# Mutations in a minibinder against a molybdopterin synthase sulfur carrier subunit

The target is the molybdopterin synthase sulfur carrier subunit from Poribacteria bacterium.

Target sequence: MQVTVRCSGQLRAALETSSLGLDLPAGTTVAEAIAAMADDHGARIRSMLLDDSGAVQRTLVVAVGSAQVTDPTAHSLADGDTLTVLHPISGG

Starting binder sequence: DNGYSREELLRLLAEILRKAKNFRREFKKKYSDPNLQEMADVIFELTSKRVKEIKEAGPTSKSVREARDNFIRLKAKAFEIARMQ

Backbone model:
Amino acid sequence: MQVTVRCSGQLRAALETSSLGLDLPAGTTVAEAIAAMADDHGARIRSMLLDDSGAVQRTLVVAVGSAQVTDPTAHSLADGDTLTVLHPISGG
Amino acid sequence: DNGYSREELLRLLAEILRKAKNFRREFKKKYSDPNLQEMADVIFELTSKRVKEIKEAGPTSKSVREARDNFIRLKAKAFEIARMQ
Repeated sequence: MQVTVRCSGQLRAALETSSLGLDLPAGTTVAEAIAAMADDHGARIRSMLLDDSGAVQRTLVVAVGSAQVTDPTAHSLADGDTLTVLHPISGG
Repeated sequence: DNGYSREELLRLLAEILRKAKNFRREFKKKYSDPNLQEMADVIFELTSKRVKEIKEAGPTSKSVREARDNFIRLKAKAFEIARMQ
């Protein structure tokens, strides 16, 4: 399953790209996709995406297509989806 | 559904879009931080895309209400995040 992640804010700066592709198992949730990104990109990117418990940071704006995702553990992704992850908080 | 005509549903969608444009403008006046500026732009983009999709699919009372609620939640999130700064 192919998902395009649109990276915005501080996340775009840290990754040095505005988008990246993920190849994920069918039925992967938004939370699982963000965790996979975190695992692939090192500790700084992980700390932007996940809190200390491994949950998606509540400071992120997360959307699939045009719809805000309020519970990333409950939202399954589909092939060809665009996942928007905006990290709007300046480094602190 | 709740009995709104197609014309009324289209007017409600236009109002959602007008409110999103106003939010983007006013939020960007209030908050100069570039990351907050980009957040306001993204919220407008998401809302505009949702309104366009609903118009193309044929609006219903449910889909228009969901679009309004989606924008309201995004706006609330934006102000929550701005307060963390």

All structures and binding effects here are model predictions, and experiments might show something different.

## L74->K

The L74->K mutant scores far below the starting design, which remains the running best. Binder L74, on helix 3, lies against target Q68, whereas the lysine version has no reliable binding pose. A charged amine probably fits poorly where a nonpolar side chain sat.

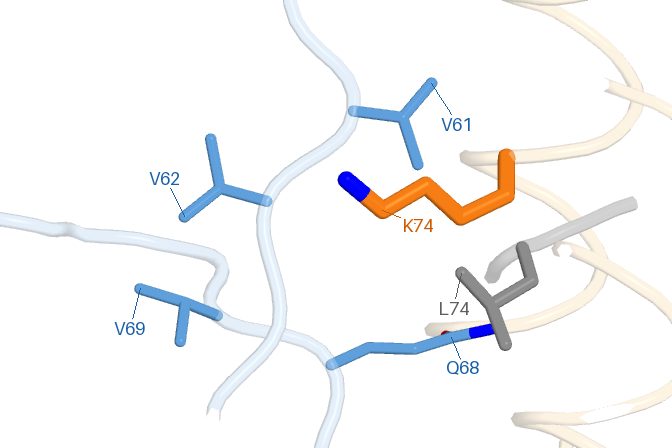
Binder L74->K near target V61, V62, Q68 and V69, with the old side chain gray, the new one orange and target residues blue. These views use one predicted model apiece and draw its polar contacts as dashes; the text goes by what most predictions agree on, which may be fewer bonds.

## M39->F

M39->F is expected to reduce affinity. On binder helix 2, methionine rests on a hydrophobic patch of target V61, L86 and P88. With phenylalanine the binder cannot be placed confidently, perhaps because a rigid ring cannot follow this surface as a flexible chain does.

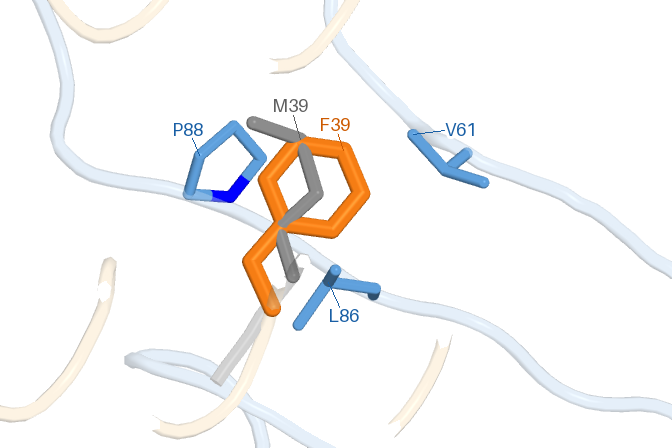
Binder M39->F with target V61, L86 and P88.

## E38->L and L46->Y

Together, E38->L and L46->Y rank far lower than the running best. Binder E38 forms a salt bridge with target R12, hydrogen bonds to the G9 backbone and touches S8 and L86. Farther along helix 2, binder L46 meets target A63 and S66. The mutant's pose is uncertain. Leucine cannot make glutamate's polar bonds, but the tyrosine may share the blame.

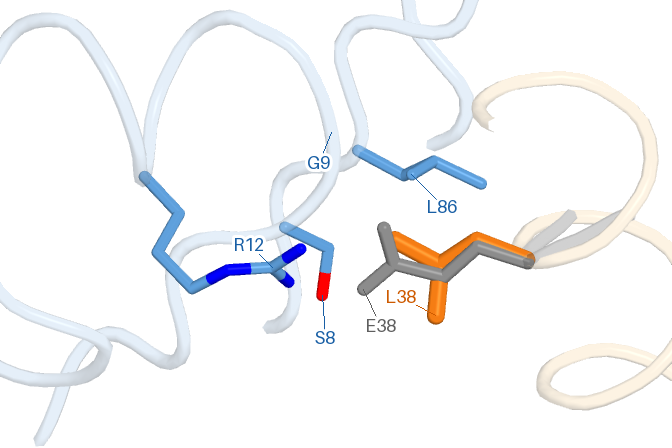
Binder E38->L, overlaid on the earlier pose, with target S8, G9, R12 and L86.

## N35->Y and E80->Y

Combining N35->Y with E80->Y leaves the ranking about level, and neither is kept. Binder N35 touches target P88 and hydrogen bonds to S90; tyrosine gives up that bond but spreads over G9, Q10, P88 and S90. Binder Y80 only grazes target R58, with which E80 formed a salt bridge. Elsewhere, binder K77 gains a hydrogen bond to the target's L60 backbone, and binder E38 leaves target L86. Gains and losses may cancel.

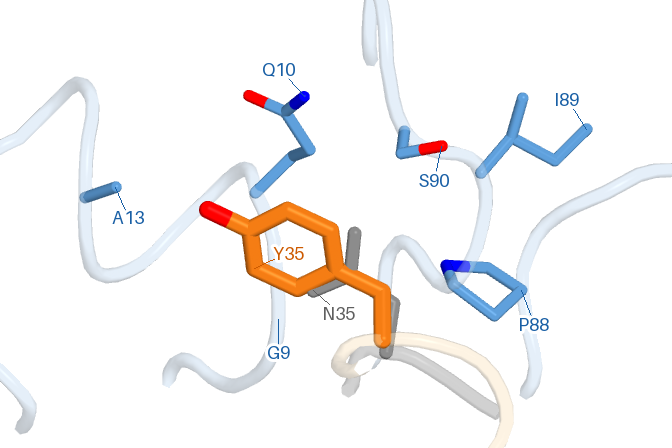
Binder N35->Y with target G9, Q10, A13, P88, I89 and S90.

## K77->L and I81->L

A large drop in predicted affinity follows K77->L with I81->L, both on helix 3. Binder K77 hydrogen bonds to the backbone of target R58, despite their like charges, and binder I81 sits against target P88 and I89. No dependable pose emerges for the mutant. Losing the lysine's hydrogen bond is a plausible cause, though the pair does not isolate it.

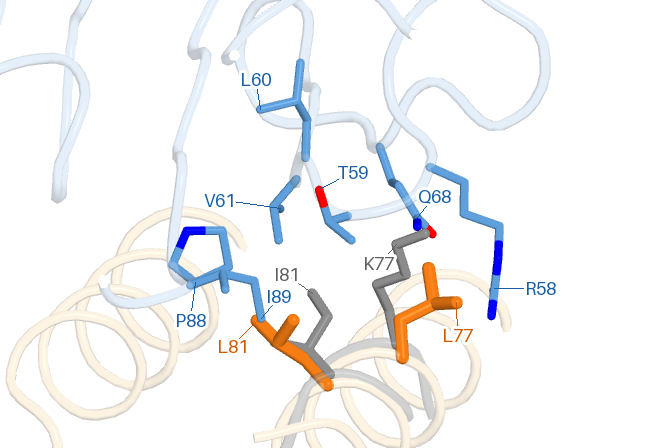
Binder K77->L and I81->L, overlaid on the earlier pose, with target R58, T59, L60, V61, Q68, P88 and I89.

## L46->F

L46->F scores about the same as the running best and is not adopted. The ring keeps leucine's contacts with target A63 and S66 and also reaches T84. However, binder R50 and E53 lose hold of target S66, and binder E38 loses target L86. There seems to be room for a ring, at some cost to other contacts.

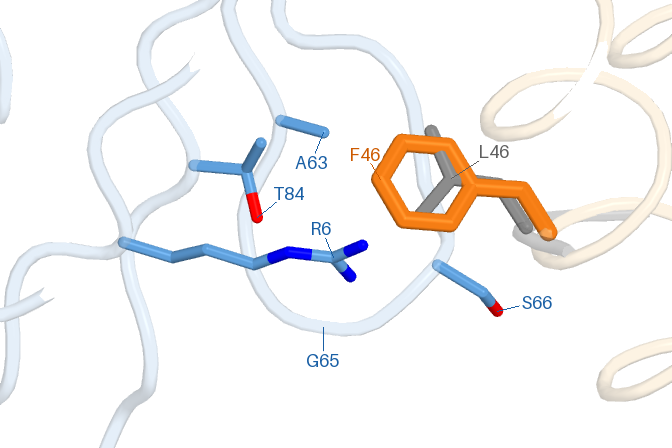
Binder L46->F with target R6, A63, G65, S66 and T84.

## E45->L

With E45->L, the design ranks lower. Binder E45, on helix 2, forms a salt bridge with R6 on a target strand. Leucine offers the arginine no countercharge, which may be why the model no longer settles on a pose.

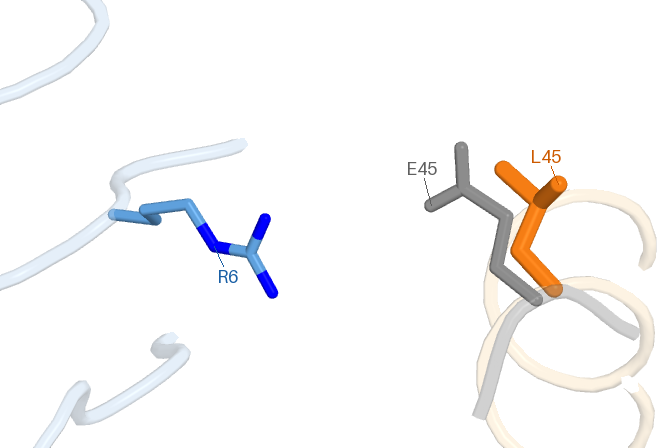
Binder E45->L with target R6.

## A76->E

Predicted affinity is essentially unchanged by A76->E, so alanine stays. Neither residue at this helix 3 position makes steady contact with the target, so the new charge apparently has no partner there. Binder E38 stops touching target S8, with little evident effect.

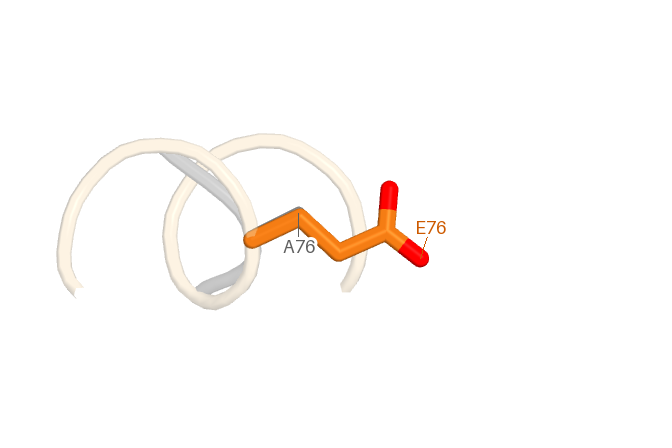
Binder A76->E, with no target residue close enough to draw.

## E38->D and K49->S

The mutant carrying E38->D and K49->S scores below the running best. Its placement on the target is unreliable. Aspartate keeps the charge of binder E38 but may be too short to reach both target R12 and the G9 backbone. Serine likewise shortens binder K49, which lay against target S66. Either loss of reach could matter.

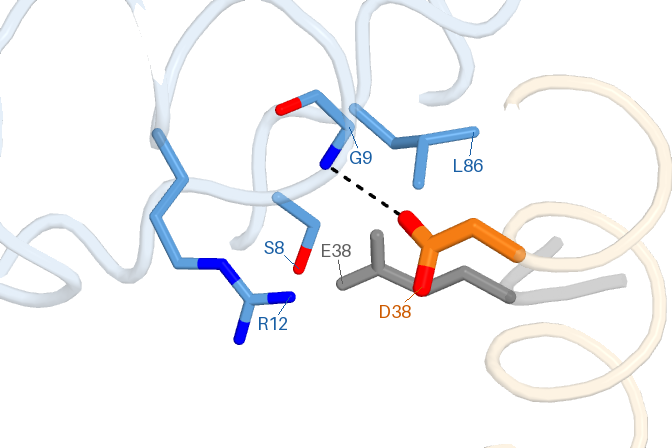
Binder E38->D with target S8, G9, R12 and L86.

## E38->K and E80->Q

E38->K plus E80->Q is expected to reduce affinity sharply. Lysine puts a positive charge where binder E38 paired with target R12, and glutamine neutralizes binder E80, the partner of target R58. No convincing pose remains. Repulsion from R12 is a likely contributor, although the two effects are not separated.

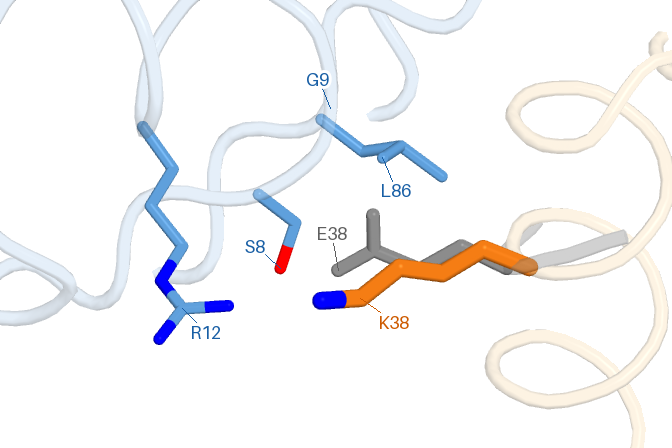
Binder E38->K with target S8, G9, R12 and L86.

## V42->R

V42->R ranks far lower than the running best. Binder V42, on helix 2, only brushes target R6, S8 and T84, yet arginine here leaves the binding mode unresolved. It probably crowds the target's strands and brings like charge near R6. A light contact need not mean spare room.

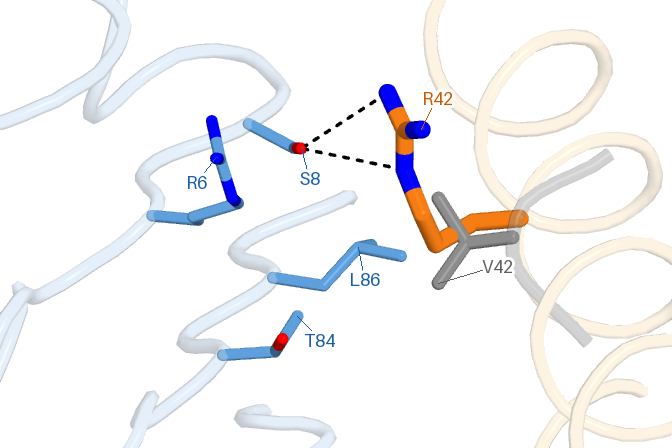
Binder V42->R with target R6, S8, T84 and L86.

## L46->I and R50->I

Paired, L46->I and R50->I score far below the running best, still the starting design. Both original binder residues lean on target S66, and L46 also touches A63. The mutant yields no trustworthy pose. Isoleucine branches at the beta carbon, close to the backbone, which may disturb helix 2 or its fit at either position.

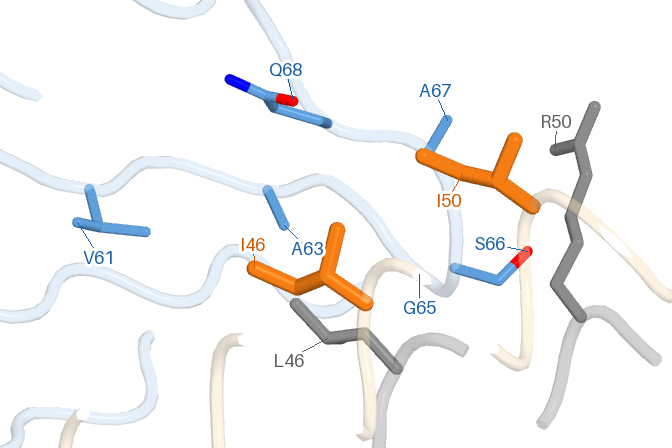
Binder L46->I and R50->I with target V61, A63, G65, S66, A67 and Q68.

## L74->F

L74->F is expected to enhance affinity greatly and becomes the running best. Binder L74 touched only target Q68. Phenylalanine keeps that contact, extends to V61 and adds a backbone hydrogen bond with Q68. The larger nonpolar side chain appears to fill space that leucine left open, outweighing the loss of binder E38's contact with target L86 and binder L46's with target A63.

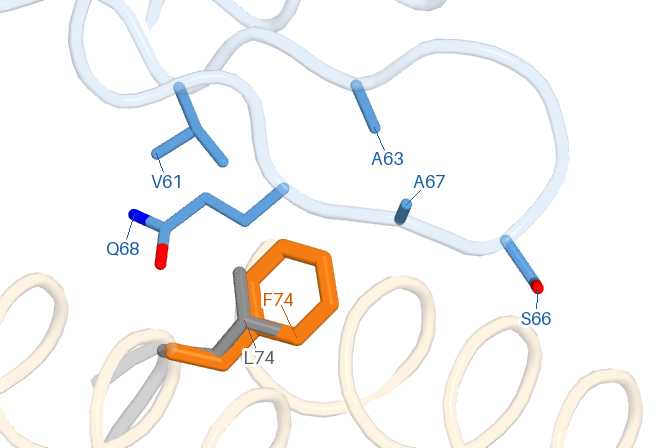
Binder L74->F with target V61, A63, S66, A67 and Q68.

## E38->F

Adding E38->F makes the design rank lower, so glutamate stays. The ring lies against target S8 and L86, but the salt bridge to R12 and the hydrogen bond to the G9 backbone are gone. Nonpolar contact seems a poor trade for those bonds, an inference that also fits the paired mutants at this position.

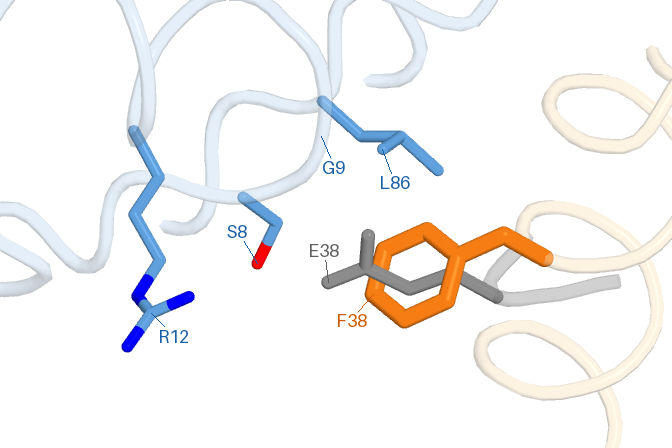
Binder E38->F with target S8, G9, R12 and L86.

## I54->V

The I54->V mutant scores above the running best and replaces it. Neither isoleucine nor valine at this helix 2 position touches the target steadily, and binder L46 even loses its contact with target S66. The contacts do not explain the gain.

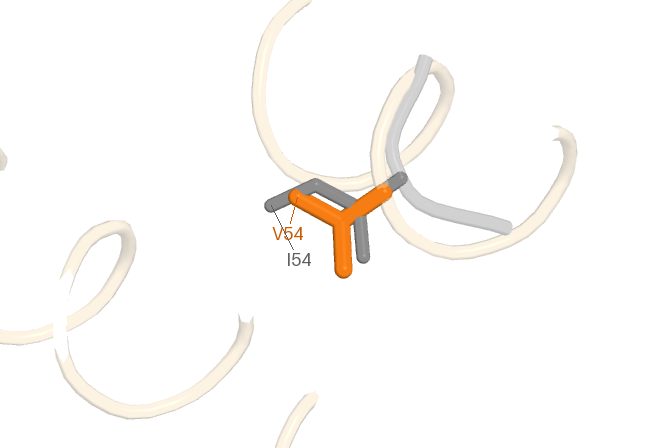
Binder I54->V, with no target residue close enough to draw.

## R50->M and I81->L

R50->M with I81->L ranks higher, and both are carried forward. Binder M50 keeps arginine's contact with target S66 and adds A67, while binder L46 regains S66. Binder L81 holds target P88 and exchanges I89 for T59. The salt bridge from binder E80 to target R58 disappears, so it seems dispensable.

Closer nonpolar packing may explain the gain, but neither mutation can be credited alone. Leucine is tolerated at 81 here, which casts more suspicion on K77->L in the earlier pair.

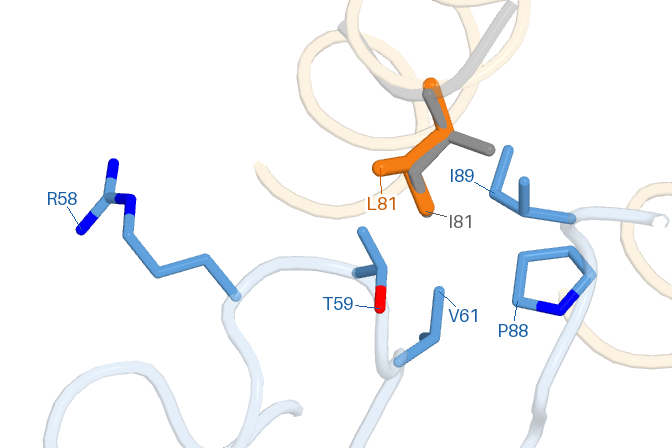
Binder I81->L with target R58, T59, V61, P88 and I89.

## E45->Q and F74->G

Making E45->Q and F74->G together is expected to reduce affinity, and neither is kept. Binder Q45 has no steady contact to replace the salt bridge with target R6. In the running best, binder F74 covers target V61, A63 and Q68 and makes a backbone hydrogen bond with Q68; glycine scarcely reaches Q68.

Binder L46 picks up target A63, and binder N70 gains a backbone hydrogen bond with target Q68, apparently too little to compensate. The single mutants at 45 and 74 suggest that both losses matter.

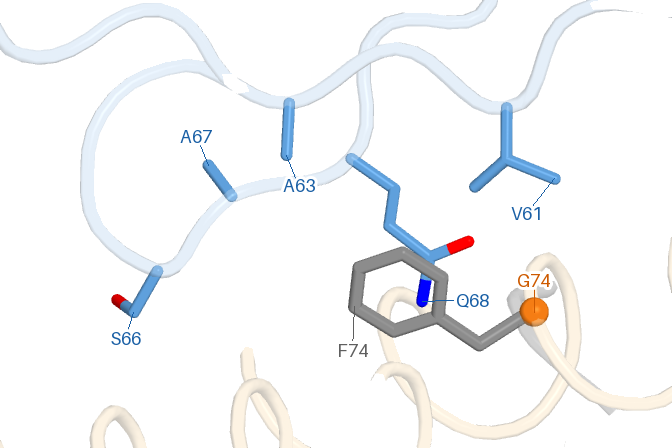
Binder F74->G with target V61, A63, S66, A67 and Q68.

## L46->T

L46->T scores far below the running best and is dropped. Threonine touches target S66 just as leucine does, and the only contact lost is between binder V42 and target L86, which hardly explains so large a fall. Threonine is smaller, more polar and beta-branched, so poorer packing or a less stable helix 2 is possible. That would fit phenylalanine being tolerated here and the isoleucine pair faring badly.

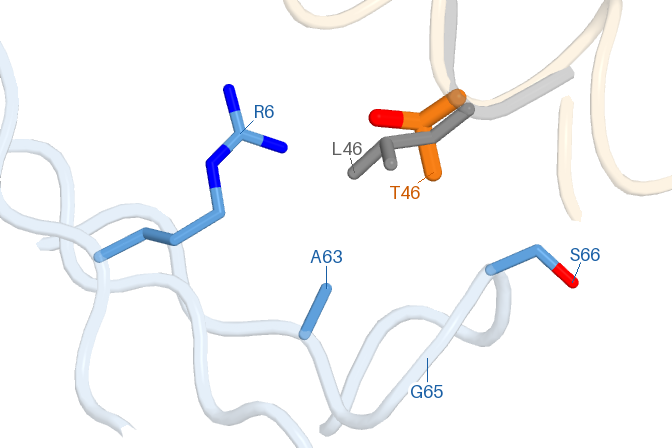
Binder L46->T with target R6, A63, G65 and S66.

## What the predictions favor for this target

The best design carries R50->M, I54->V, L74->F and I81->L. It ranks far higher than the start and has a confidently predicted interface.

Final binder sequence: DNGYSREELLRLLAEILRKAKNFRREFKKKYSDPNLQEMADVIFELTSKMVKEVKEAGPTSKSVREARDNFIRFKAKAFELARMQ

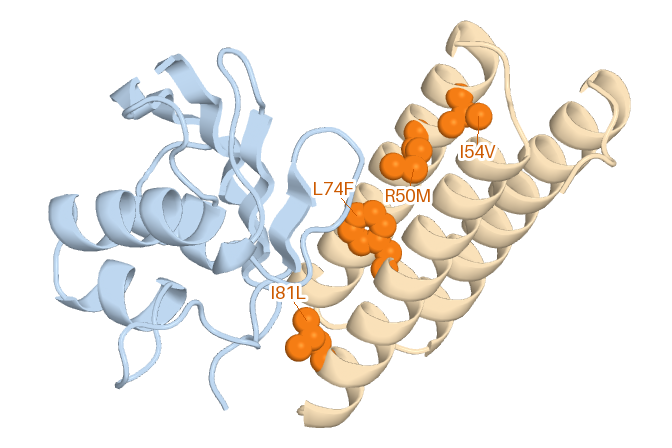
The final complex, with the target pale blue, the binder pale orange and side chains that differ from the start as orange spheres.

The predictions favor a nonpolar center on binder helices 2 and 3. Binder F74, the largest single gain, covers target V61, A63 and Q68. Flexible binder M39 spans target V61, L86 and P88, and small binder V42 meets target L86. Binder L46 and M50 lie along the target's S66 loop, while binder L81 and M84 meet target T59. The support for M50 and L81 is joint, and the benefit of V54 is unexplained.

Around that center, the favored design keeps glutamates at binder 38 and 45, facing target R12 and R6. Binder K77 hydrogen bonds to the target's R58 backbone, binder N70 to the target's S66 and Q68 backbone, and binder E53 to target S66, though none of these three is tested alone. Binder positions 35, 76 and 80 appear more forgiving.

The predictions argue against positive charge at binder 42 or 74, phenylalanine at 39, threonine and possibly other beta-branched residues at 46, and trading either glutamate at 38 or 45 for a hydrophobic side chain.